# Acetyltransferase from Amycolatopsis: questions on a minibinder interface

The target is an acetyltransferase from Amycolatopsis: MRIVGAYELDDDPARVDLDVVWKHLSTGVYWGKWRDRELVEKVFRNAWRVVGAYETSTGRLVGFARAFSDTIGSAYLADVFVVDEARGAGLGKELVREMIDNGPGAEFRWMLHTADAHGLYRQFGFGDPPEGQYMERGRANGQC
The starting minibinder, 66 residues long: SKKYNISYKEMDELIETFLKDPEEFRKKIKSLSKDDLEKLLKYVEDYGDGMPEYEEAINIIEEVMA

A model of the two together, with the target as the first chain:
Amino acid sequence: MRIVGAYELDDDPARVDLDVVWKHLSTGVYWGKWRDRELVEKVFRNAWRVVGAYETSTGRLVGFARAFSDTIGSAYLADVFVVDEARGAGLGKELVREMIDNGPGAEFRWMLHTADAHGLYRQFGFGDPPEGQYMERGRANGQC
Amino acid sequence: SKKYNISYKEMDELIETFLKDPEEFRKKIKSLSKDDLEKLLKYVEDYGDGMPEYEEAINIIEEVMA
């Protein structure tokens, strides 16, 4: 647990309000395929780590990050968000820092996908994968 | 004559320039196209994530775009 301004960062999954997580993920445009609450709950339960950002005055969850990992040397960062009313306080940076640099995966190889937040992630050392070394197979249900 | 498309590496270098010398940052970005200034603005907004030390960079970019 770490205090940052009016907010507290905590990796205790028992504190996470899944209604807030569901609301954000079910309305997200880039990952807008989260239309099933049960699937969101499954990814949460199977996460290697989660980090929540909480308003110290109310205890409300206002930011979130999730990771999955082999626990040995590789991790994937997913579902980073800060709710609108908590933006402007650097919480996105602190969520990423707490997950990556201030956590058990600090020495791991990290991966993520982002459509438009490159400035946020590149300051933590993320860059384009080496040319020709990344391959992806789309989901089996015919999605492009 | 040709459109220039600023790279992420170039935007990282511009942020380093800003942190060392905001007026040199201003000089360097004046030659950017409007499209590249818009990309830089979004990038610096995400980089700063609302932290006050990057507000001056945002203001400079917006002034150059005006």
């Amino acid at each position: 647990m770490r205090i940052v301004g009016a907010y507290e960062l905590d990796d205790d999954p028992a504190r996470v309000d899944l209604d807030v997580v569901w609301k954000h993920l079910s309305t997200g445009v880039y990952w807008g395929k989260w239309r099933d609450r049960e699937l969101v709950e499954k990814v949460f339960r199977n996460a290697w780590r989660v980090v929540g950002a909480y308003e110290t005055s109310t205890g409300r969850l206002v930011g979130f990050a999730r990771a999955f990992s082999d626990t040995i040397g590789s991790a994937y960062l997913a579902d980073v968000f800060v709710v609108d009313e908590a933006r402007g306080a650097g919480l996105g940076k602190e969520l990423v820092r707490e997950m990556i640099d201030n956590g058990p995966g600090a020495e791991f190889r990290w991966m993520l996908h982002t459509a438009d937040a490159h400035g946020l992630y590149r300051q933590f050392g993320f860059g384009d994968p080496p040319e020709g070394q990344y391959m992806e197979r789309g989901r089996a249900n015919g999605q492009c | 004559s040709k459109k220039y498309n600023i790279s992420y590496k170039e935007m990282d270098e511009l942020i380093e320039t800003f942190l060392k010398d905001p007026e040199e940052f201003r000089k360097k970005i004046k030659s950017l196209s409007k499209d590249d200034l818009e990309k830089l603005l979004k990038y610096v907004e995400d980089y700063g994530d609302g932290m006050p030390e990057y507000e001056e960079a945002i203001n400079i970019i917006e002034e150059v775009m005006a």

Every structure and every binding effect described here comes from computer prediction; none has been measured in the laboratory.

## Helix 1, helix 3 and the loop that follows

Do Tyr8Asn, Lys9Asp, Tyr43Thr and Asp49Ser together make the starting design, our first reference, a weaker binder of the target?

Yes, much weaker by prediction, so the reference stays as it is. In the reference, Tyr8 on helix 1 hydrogen-bonds to the target's His118 and packs against His118 and Arg122. Tyr43 on helix 3 covers His118, Gly119 and Arg122. Asp49, in the loop after helix 3, uses its side chain to hydrogen-bond to the backbone of the target's Leu91, Gly92 and Lys93. Lys9 only grazes Arg122. With the edits, the model finds no placement it trusts, so no new contacts can be read. One likely factor is the loss of two large aromatic side chains, though the four edits can't be separated.

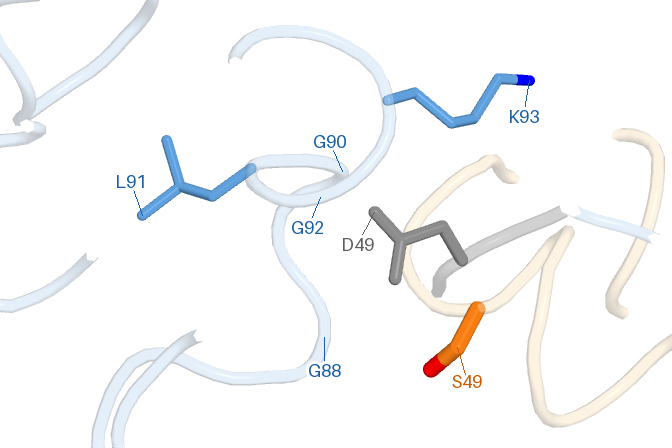
Close-up of Asp49Ser laid onto the earlier design's pose, with the old side chain in gray, the new one in orange and the target's Gly88, Gly90, Leu91, Gly92 and Lys93 in blue. Dashes in these pictures mark polar contacts in a single prediction; the discussion ignores those that don't recur across predictions.

Quick question: do Lys9Trp and Asp46Ile make the binder bind the target better?

No, predicted binding is far worse, and neither edit is kept. Lys9 on helix 1 sits at the edge of the target's Arg122, while Asp46 on helix 3 packs against Gly119. The edited design has no dependable predicted pose. Both edits trade a charged side chain for a greasy one, which probably suits this partly polar surface poorly. Which edit does more harm is unknown.

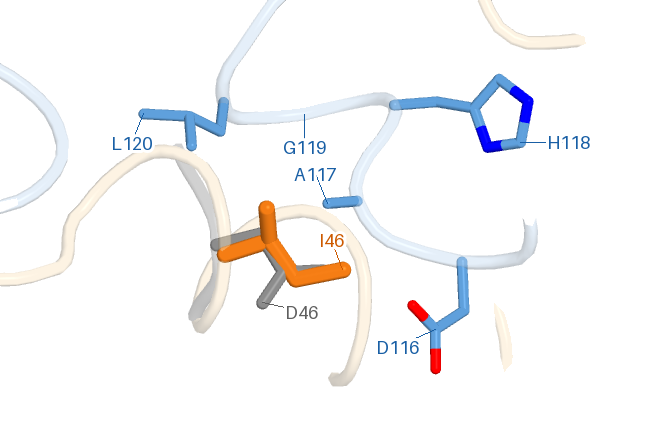
Close-up of Asp46Ile laid onto the earlier design's pose, with the target's Asp116, Ala117, His118, Gly119 and Leu120.

Say whether Lys9Asp, Lys27Asn, Asp46Ser and Glu62Lys, made together, hurt or help binding to the target.

They help: predicted binding improves, and all four edits carry forward into the new reference. Asp9 now forms a salt bridge with the target's Arg122, where Lys9 had little contact. Ser46 packs on Ala117, and its side chain hydrogen-bonds to the backbone of Gly119 and Leu120; Asp46 had only packed on Gly119. Positions 27 and 62 have no steady target contact before or after.

There are shifts elsewhere too. Tyr8 moves its hydrogen bond from His118 to Asp128, and Met51 gains packing on Ala89. Lys42 loses its packing on Asp116, and Tyr43 loses its hydrogen bond to Arg122. A reasonable inference is that opposite charges at Asp9 and Arg122 contribute to the gain, but the edits arrive as a group.

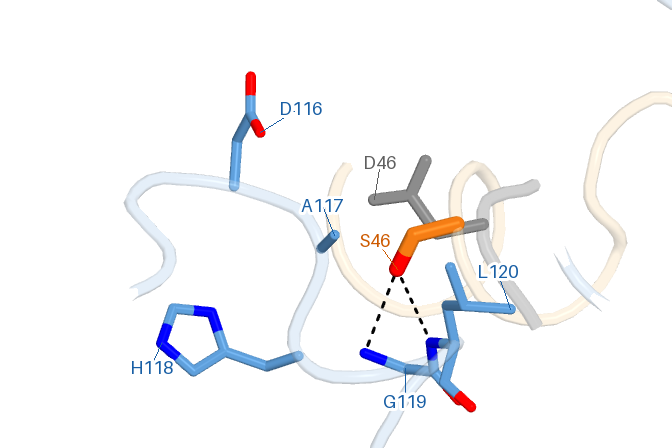
Close-up of Asp46Ser, with the target's Asp116, Ala117, His118, Gly119 and Leu120.

Do Tyr43Arg and Tyr54Arg make this binder a weaker binder of the target?

Yes, far weaker in the prediction, and the reference is unchanged. Tyr43 on helix 3 lies against the target's His118, Gly119 and Arg122; Tyr54 on helix 4 makes only slight contact with Lys93. Once both become arginine, the predicted complex is no longer reliable. Each edit puts a positive charge near a positively charged target residue, so repulsion is a plausible cause.

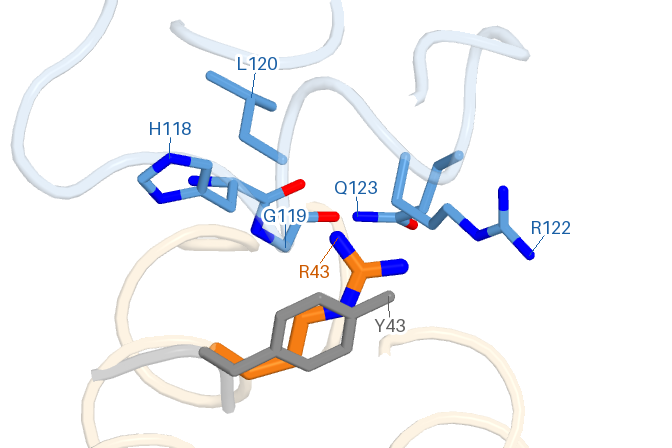
Close-up of Tyr43Arg laid onto the earlier design's pose, with the target's His118, Gly119, Leu120, Arg122 and Gln123.

## Helix 3 near Lys93 and Gln123, with its neighbours

Quick question: do Asp9Glu, Tyr47Ala and Tyr54Trp make the binder bind the target better?

No, the computed result is much worse, and the edits are dropped. Tyr47, near the end of helix 3, packs on the target's Gly119 and Gln123, while its backbone hydrogen-bonds to Lys93 and Gln123. Asp9 holds its salt bridge to Arg122, and Tyr54 is marginal. The prediction for the edited design gives no trustworthy contacts. Alanine is much smaller than tyrosine, so lost packing at position 47 may matter, but the other two edits could share the blame.

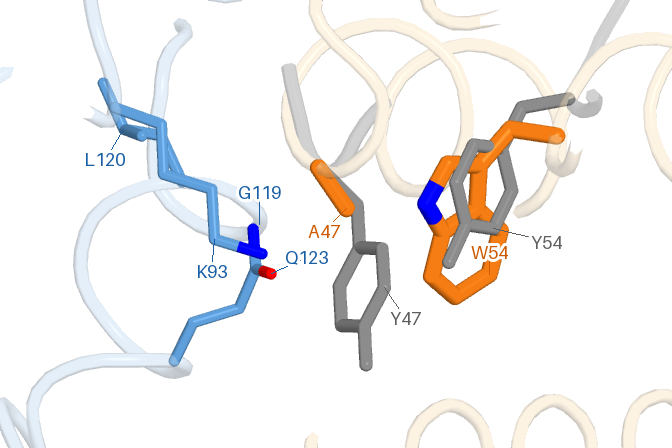
Close-up of Tyr47Ala and Tyr54Trp, with the target's Lys93, Gly119, Leu120 and Gln123.

Say whether Asp9Arg and Tyr47Gly hurt or help the binder's binding to the target.

They hurt, by a large predicted margin, and the reference stands. Asp9 pairs with the target's Arg122, and Tyr47 packs on Gly119 and Gln123. With both changed, the model can't place the binder with confidence. Arginine at position 9 would face Arg122 with the same charge, a likely problem, while glycine leaves position 47 with no side chain to pack. The pair doesn't show which matters more.

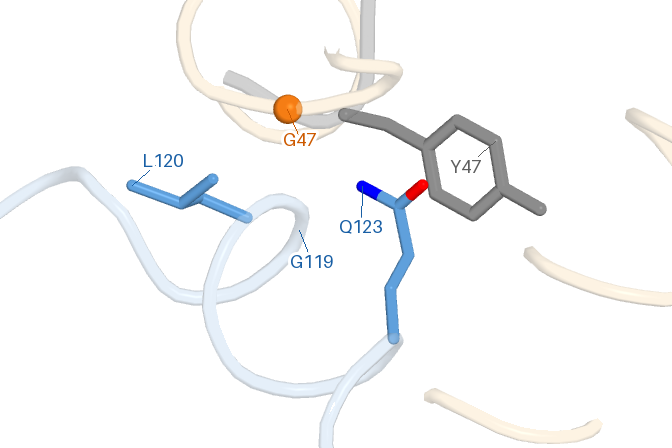
Close-up of Tyr47Gly laid onto the earlier design's pose, with the target's Gly119, Leu120 and Gln123.

Do Lys42Thr, Asp49Leu and Pro52Leu make this binder a weaker binder of the target?

Yes, the prediction is far weaker, and nothing is carried forward. Asp49 is the main contact here: its side chain hydrogen-bonds to the backbone of the target's Gly92 and Lys93, and it packs along Gly90, Gly92 and Lys93. Lys42 and Pro52 lie only at the fringes of Asp116 and Gly88. No firm pose emerges for the edited design. Leucine can't make hydrogen bonds with its side chain, which probably counts against it at position 49.

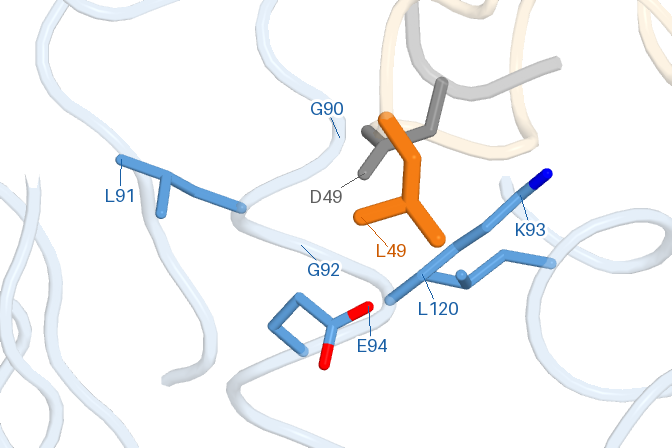
Close-up of Asp49Leu laid onto the earlier design's pose, with the target's Gly90, Leu91, Gly92, Lys93, Glu94 and Leu120.

Quick question: do Asp9Glu, Ile15Val and Tyr43Phe make the binder bind the target better?

No, predicted binding drops sharply, and the reference remains. This time the interface can still be read. Phe43 packs on the target's His118, Gly119 and Arg122, just as Tyr43 does. Position 15, on helix 1, has no steady target contact either way. The visible change is at position 9, where Glu9 only brushes Arg122 instead of keeping the salt bridge. Losing that charge pairing may explain part of the drop, but its size isn't fully accounted for by the contacts.

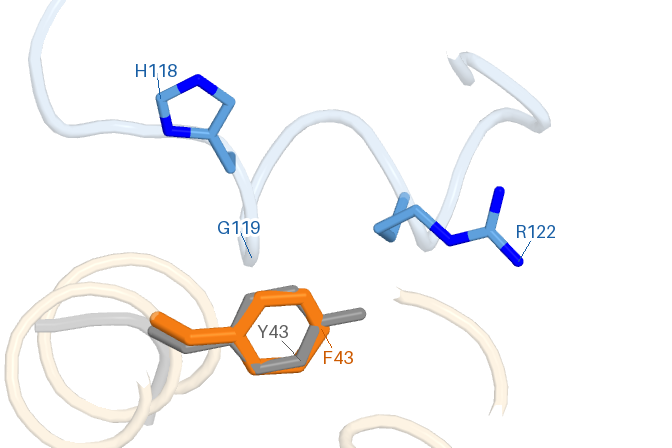
Close-up of Tyr43Phe, with the target's His118, Gly119 and Arg122.

Say whether Asp12Tyr, Tyr47Thr and Gly48Lys hurt or help binding to the target.

They hurt; the predicted loss is large, and none is adopted. Asp12 on helix 1 is a second salt-bridge partner for the target's Arg122. Tyr47 packs on Gly119 and Gln123, and Gly48 beside it comes just within reach of Lys93. The edited complex has no pose worth reading. Tyrosine at position 12 lacks the negative charge that pairs with Arg122, a likely cost, though three changes are mixed here.

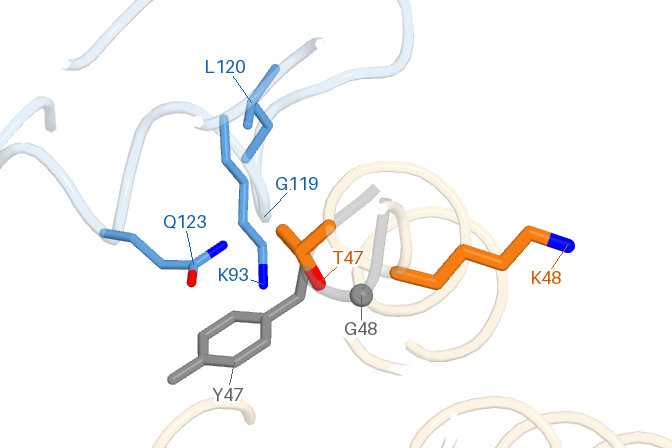
Close-up of Tyr47Thr and Gly48Lys laid onto the earlier design's pose, with the target's Lys93, Gly119, Leu120 and Gln123.

## Position 51 in the loop, and Tyr8 on helix 1

Do Met51Glu and Ala66Gln make this binder a weaker binder of the target?

No, a stronger one, according to the prediction, and both edits join the reference. Met51, in the loop after helix 3, packs on the target's Ala89 and Gly90. Glu51 keeps the contact with Gly90, gives up Ala89 and forms a salt bridge with Lys93. Position 66, at the chain's end, has no steady target contact before or after. The new pairing of opposite charges is the likeliest source of the gain, though the two edits aren't tested apart.

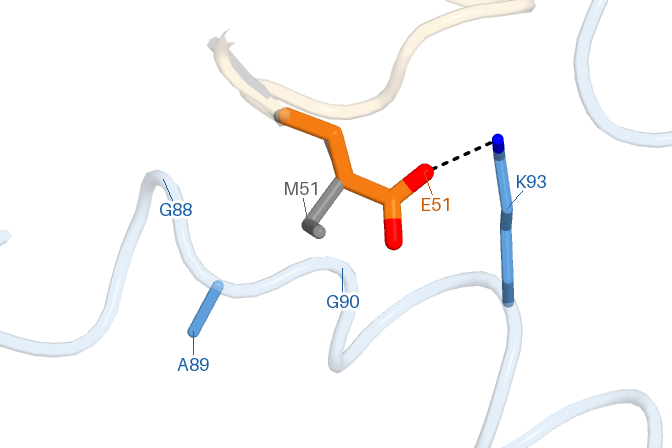
Close-up of Met51Glu, with the target's Gly88, Ala89, Gly90 and Lys93.

Quick question: do Tyr8Arg, Asp9Tyr and Ser46Gly make the binder bind the target better?

No, it is predicted to bind far worse, and the reference holds. Tyr8 packs on the target's His118, Arg122, Gly127 and Asp128 and hydrogen-bonds to Asp128. Asp9 pairs with Arg122, and the Ser46 side chain hydrogen-bonds to the backbone of Gly119 and Leu120. The edits leave the predicted binding position uncertain. Near Arg122 they add a positive charge and remove a negative one, a probable handicap, but Ser46Gly may also contribute.

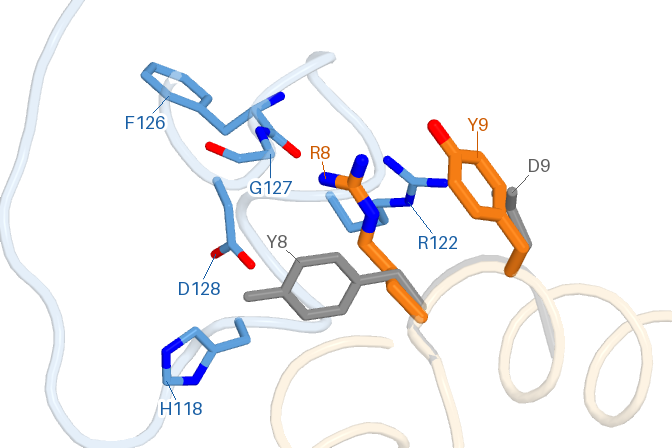
Close-up of Tyr8Arg and Asp9Tyr laid onto the earlier design's pose, with the target's His118, Arg122, Phe126, Gly127 and Asp128.

Say whether Tyr8Ile, Tyr43Gly, Gly48Asn and Tyr54Gln hurt or help the binder's binding to the target.

They hurt, and the computed drop is large; all four are set aside. Tyr8 and Tyr43 both lie against the target's His118 and Arg122, from helix 1 and helix 3 respectively. Gly48 and Tyr54 make only slight contact with Lys93. After the edits, the model offers no convincing arrangement. The loss of aromatic bulk at positions 8 and 43 is a plausible reason, but no single edit is isolated.

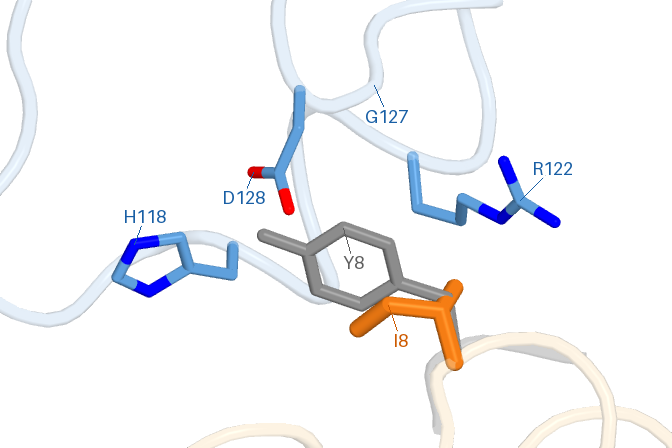
Close-up of Tyr8Ile laid onto the earlier design's pose, with the target's His118, Arg122, Gly127 and Asp128.

Do Tyr8His, Tyr43Leu and Tyr47Ile make this binder a weaker binder of the target?

Yes, much weaker as modelled, and the reference is kept. All three tyrosines touch the target: Tyr8 at His118, Arg122, Gly127 and Asp128, Tyr43 at His118, Gly119 and Arg122, and Tyr47 at Gly119 and Gln123. Their replacements yield no confident complex. Each new side chain is smaller than tyrosine, so reduced packing is a fair inference, with the shares unknown.

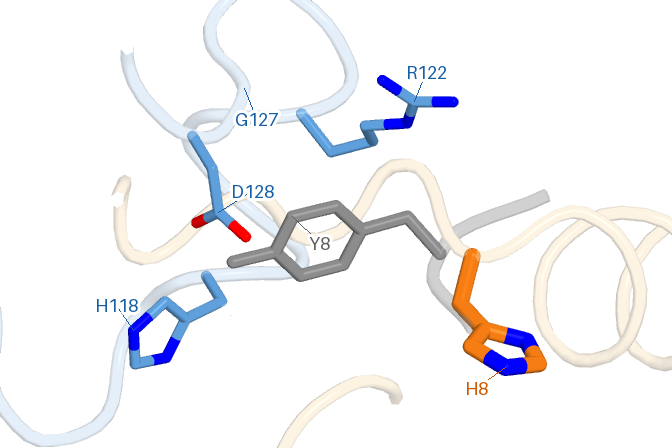
Close-up of Tyr8His laid onto the earlier design's pose, with the target's His118, Arg122, Gly127 and Asp128.

## From helix 3 into the Asp49 loop

Quick question: do Tyr47Asp and Asp49Phe make the binder bind the target better?

No, predicted binding is far poorer, and neither edit carries over. Tyr47 packs on the target's Gly119 and Gln123. Asp49 packs on Gly90 and Lys93, and its side chain hydrogen-bonds to the backbone of Gly92 and Lys93. The edited pair gives no settled pose. Phenylalanine can't replace those side-chain hydrogen bonds, which probably hurts, but Tyr47Asp changes a contact residue as well.

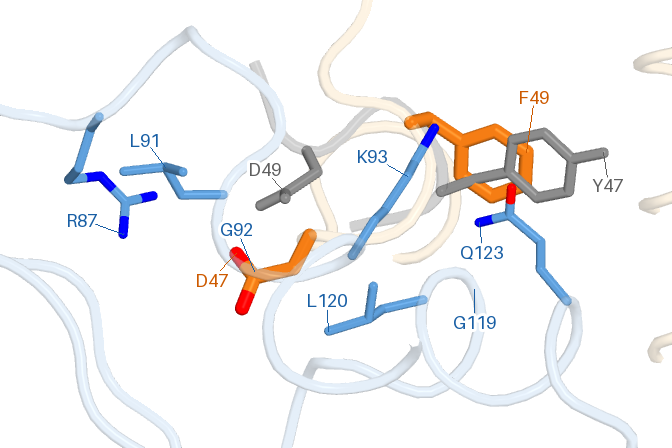
Close-up of Asp49Phe and Tyr47Asp laid onto the earlier design's pose, with the target's Arg87, Leu91, Gly92, Lys93, Gly119, Leu120 and Gln123.

Say whether Asp9Glu, Tyr43Met and Ser46Asp hurt or help binding to the target.

They hurt: the predicted decline is large, and the reference doesn't change. Ser46Asp restores the starting residue at a position where serine packs on the target's Ala117 and hydrogen-bonds to the backbone of Gly119 and Leu120. Asp9 pairs with Arg122, and Tyr43 packs on His118, Gly119 and Arg122. No reliable contacts remain to compare. Methionine lacks tyrosine's aromatic ring, which may weaken the packing, but the contacts can't rank the three edits.

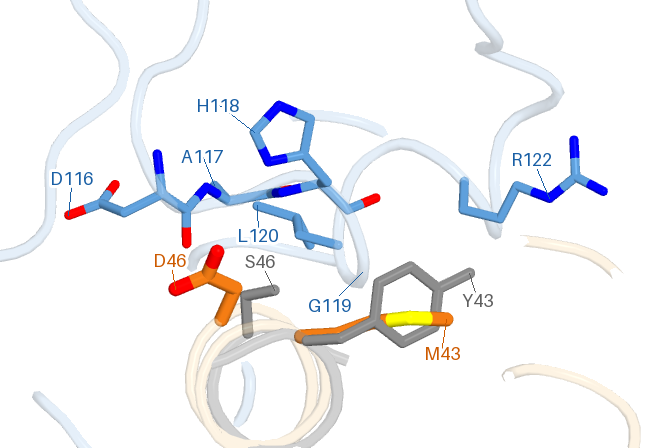
Close-up of Ser46Asp and Tyr43Met laid onto the earlier design's pose, with the target's Asp116, Ala117, His118, Gly119, Leu120 and Arg122.

Do Tyr47Ala, Gly50Lys and Glu51Arg make this binder a weaker binder of the target?

Yes, far weaker by prediction, and the edits go no further. Glu51 forms a salt bridge with the target's Lys93 and packs on Gly90. Its neighbour Gly50 comes near Gly88, and Tyr47 packs on Gly119 and Gln123. The model loses its grip on where the edited binder sits. Arginine at position 51 would put like charges together at Lys93, a likely penalty, though it isn't tested alone.

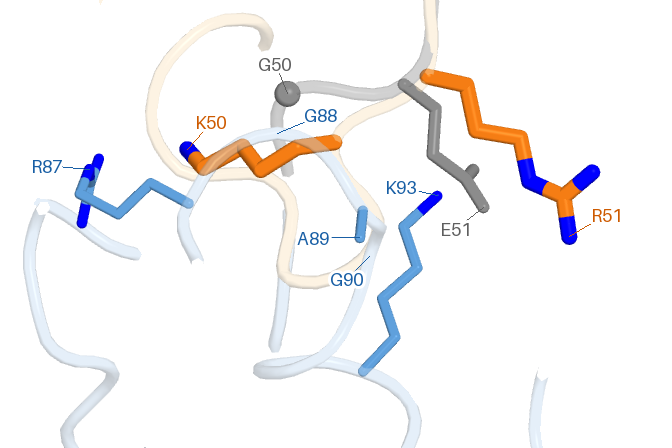
Close-up of Glu51Arg and Gly50Lys laid onto the earlier design's pose, with the target's Arg87, Gly88, Ala89, Gly90 and Lys93.

Quick question: do Tyr43Leu and Gly50Arg make the binder bind the target better?

No, the prediction is much worse, and the reference is retained. Tyr43 packs on the target's His118, Gly119 and Arg122, while Gly50 has only a light touch on Gly88. The edited design can't be placed with confidence. Leucine has no aromatic ring to lay against that patch, and this may matter; the large new side chain at position 50 is an equally open suspect.

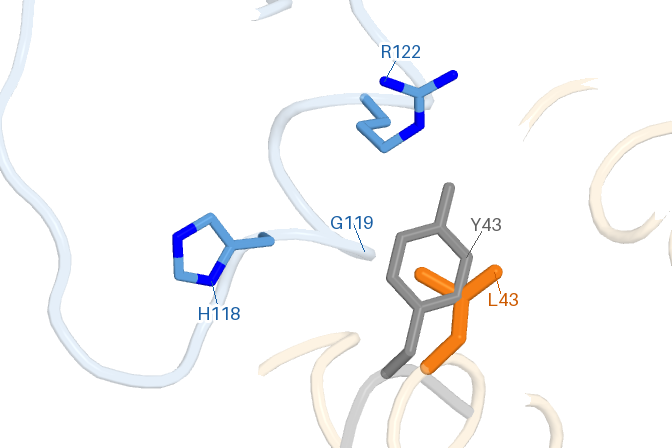
Close-up of Tyr43Leu, with the target's His118, Gly119 and Arg122.

Say whether Lys39Leu, Glu45Lys and Gly48Ala hurt or help the binder's binding to the target.

They help: predicted binding is better, and all three edits enter the reference. All lie on helix 3. Positions 39 and 45 have no steady contact with the target before or after, and Ala48 stays as marginal to Lys93 as Gly48 was. The contacts therefore don't explain the gain, and it can't be assigned to any one edit.

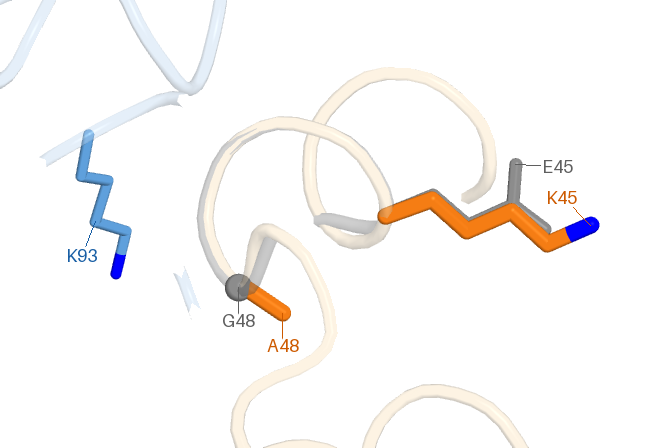
Close-up of Gly48Ala and Glu45Lys, with the target's Lys93.

Do Asp9Tyr, Lys42His and Tyr43Ser make this binder a weaker binder of the target?

Yes, predicted binding is far weaker, and the reference stays put. Asp9 pairs with the target's Arg122, Tyr43 packs on His118, Gly119 and Arg122, and Lys42 is peripheral to Asp116. The edits leave no pose to interpret. Tyrosine at position 9 gives up the negative charge facing Arg122, a probable loss, but Tyr43Ser also removes a large contact side chain.

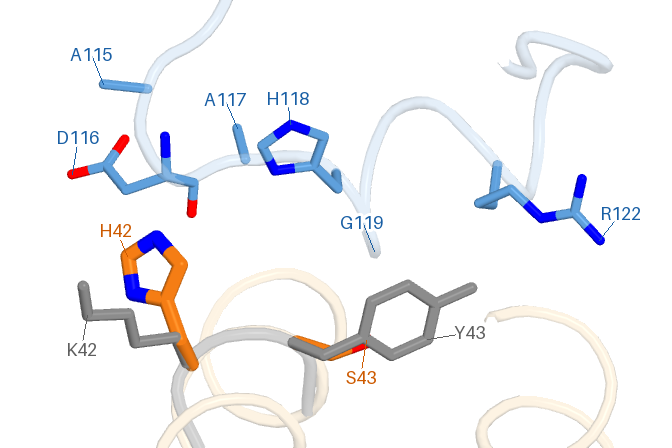
Close-up of Tyr43Ser and Lys42His laid onto the earlier design's pose, with the target's Ala115, Asp116, Ala117, His118, Gly119 and Arg122.

## The complete binder

The best design overall is the reference as it now stands, predicted to bind far better than the start. It carries Lys9Asp, Lys27Asn, Lys39Leu, Glu45Lys, Asp46Ser, Gly48Ala, Met51Glu, Glu62Lys and Ala66Gln: SKKYNISYDEMDELIETFLKDPEEFRNKIKSLSKDDLELLLKYVKSYADGEPEYEEAINIIKEVMQ

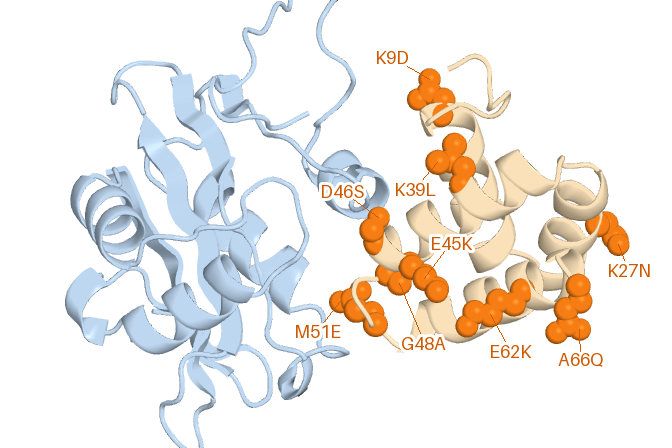
The whole final complex, with the target in pale blue, the binder in pale orange and the side chains that differ from the start as orange spheres.

## What this target wants from a binder

The predictions favor negative charge facing the target's Arg122, supplied by Asp9 and Asp12. At position 9 length seems to matter too, since every group containing Asp9Glu does far worse. Glu51 plays a similar part at Lys93. Positive side chains near either residue are best avoided.

They also favor large aromatic residues at positions 8, 43 and 47. Every group that replaces one of these tyrosines does far worse, although other edits are always present. Phe43 keeps the packing of Tyr43, so the need for the hydroxyl there remains unsettled.

Small or short polar side chains suit two places where the target's backbone is within reach: Ser46 at Gly119 and Leu120, and Asp49 at Leu91, Gly92 and Lys93. Asp46Ile, Ser46Gly and Ser46Asp all appear in groups that fare badly, as do serine, leucine and phenylalanine at position 49. Near the loop, Ala48 is accepted, while groups with lysine or asparagine at position 48, or lysine or arginine at position 50, do poorly.

Finally, some predicted gains come with edits that never touch the target, so contacts alone don't tell the whole story.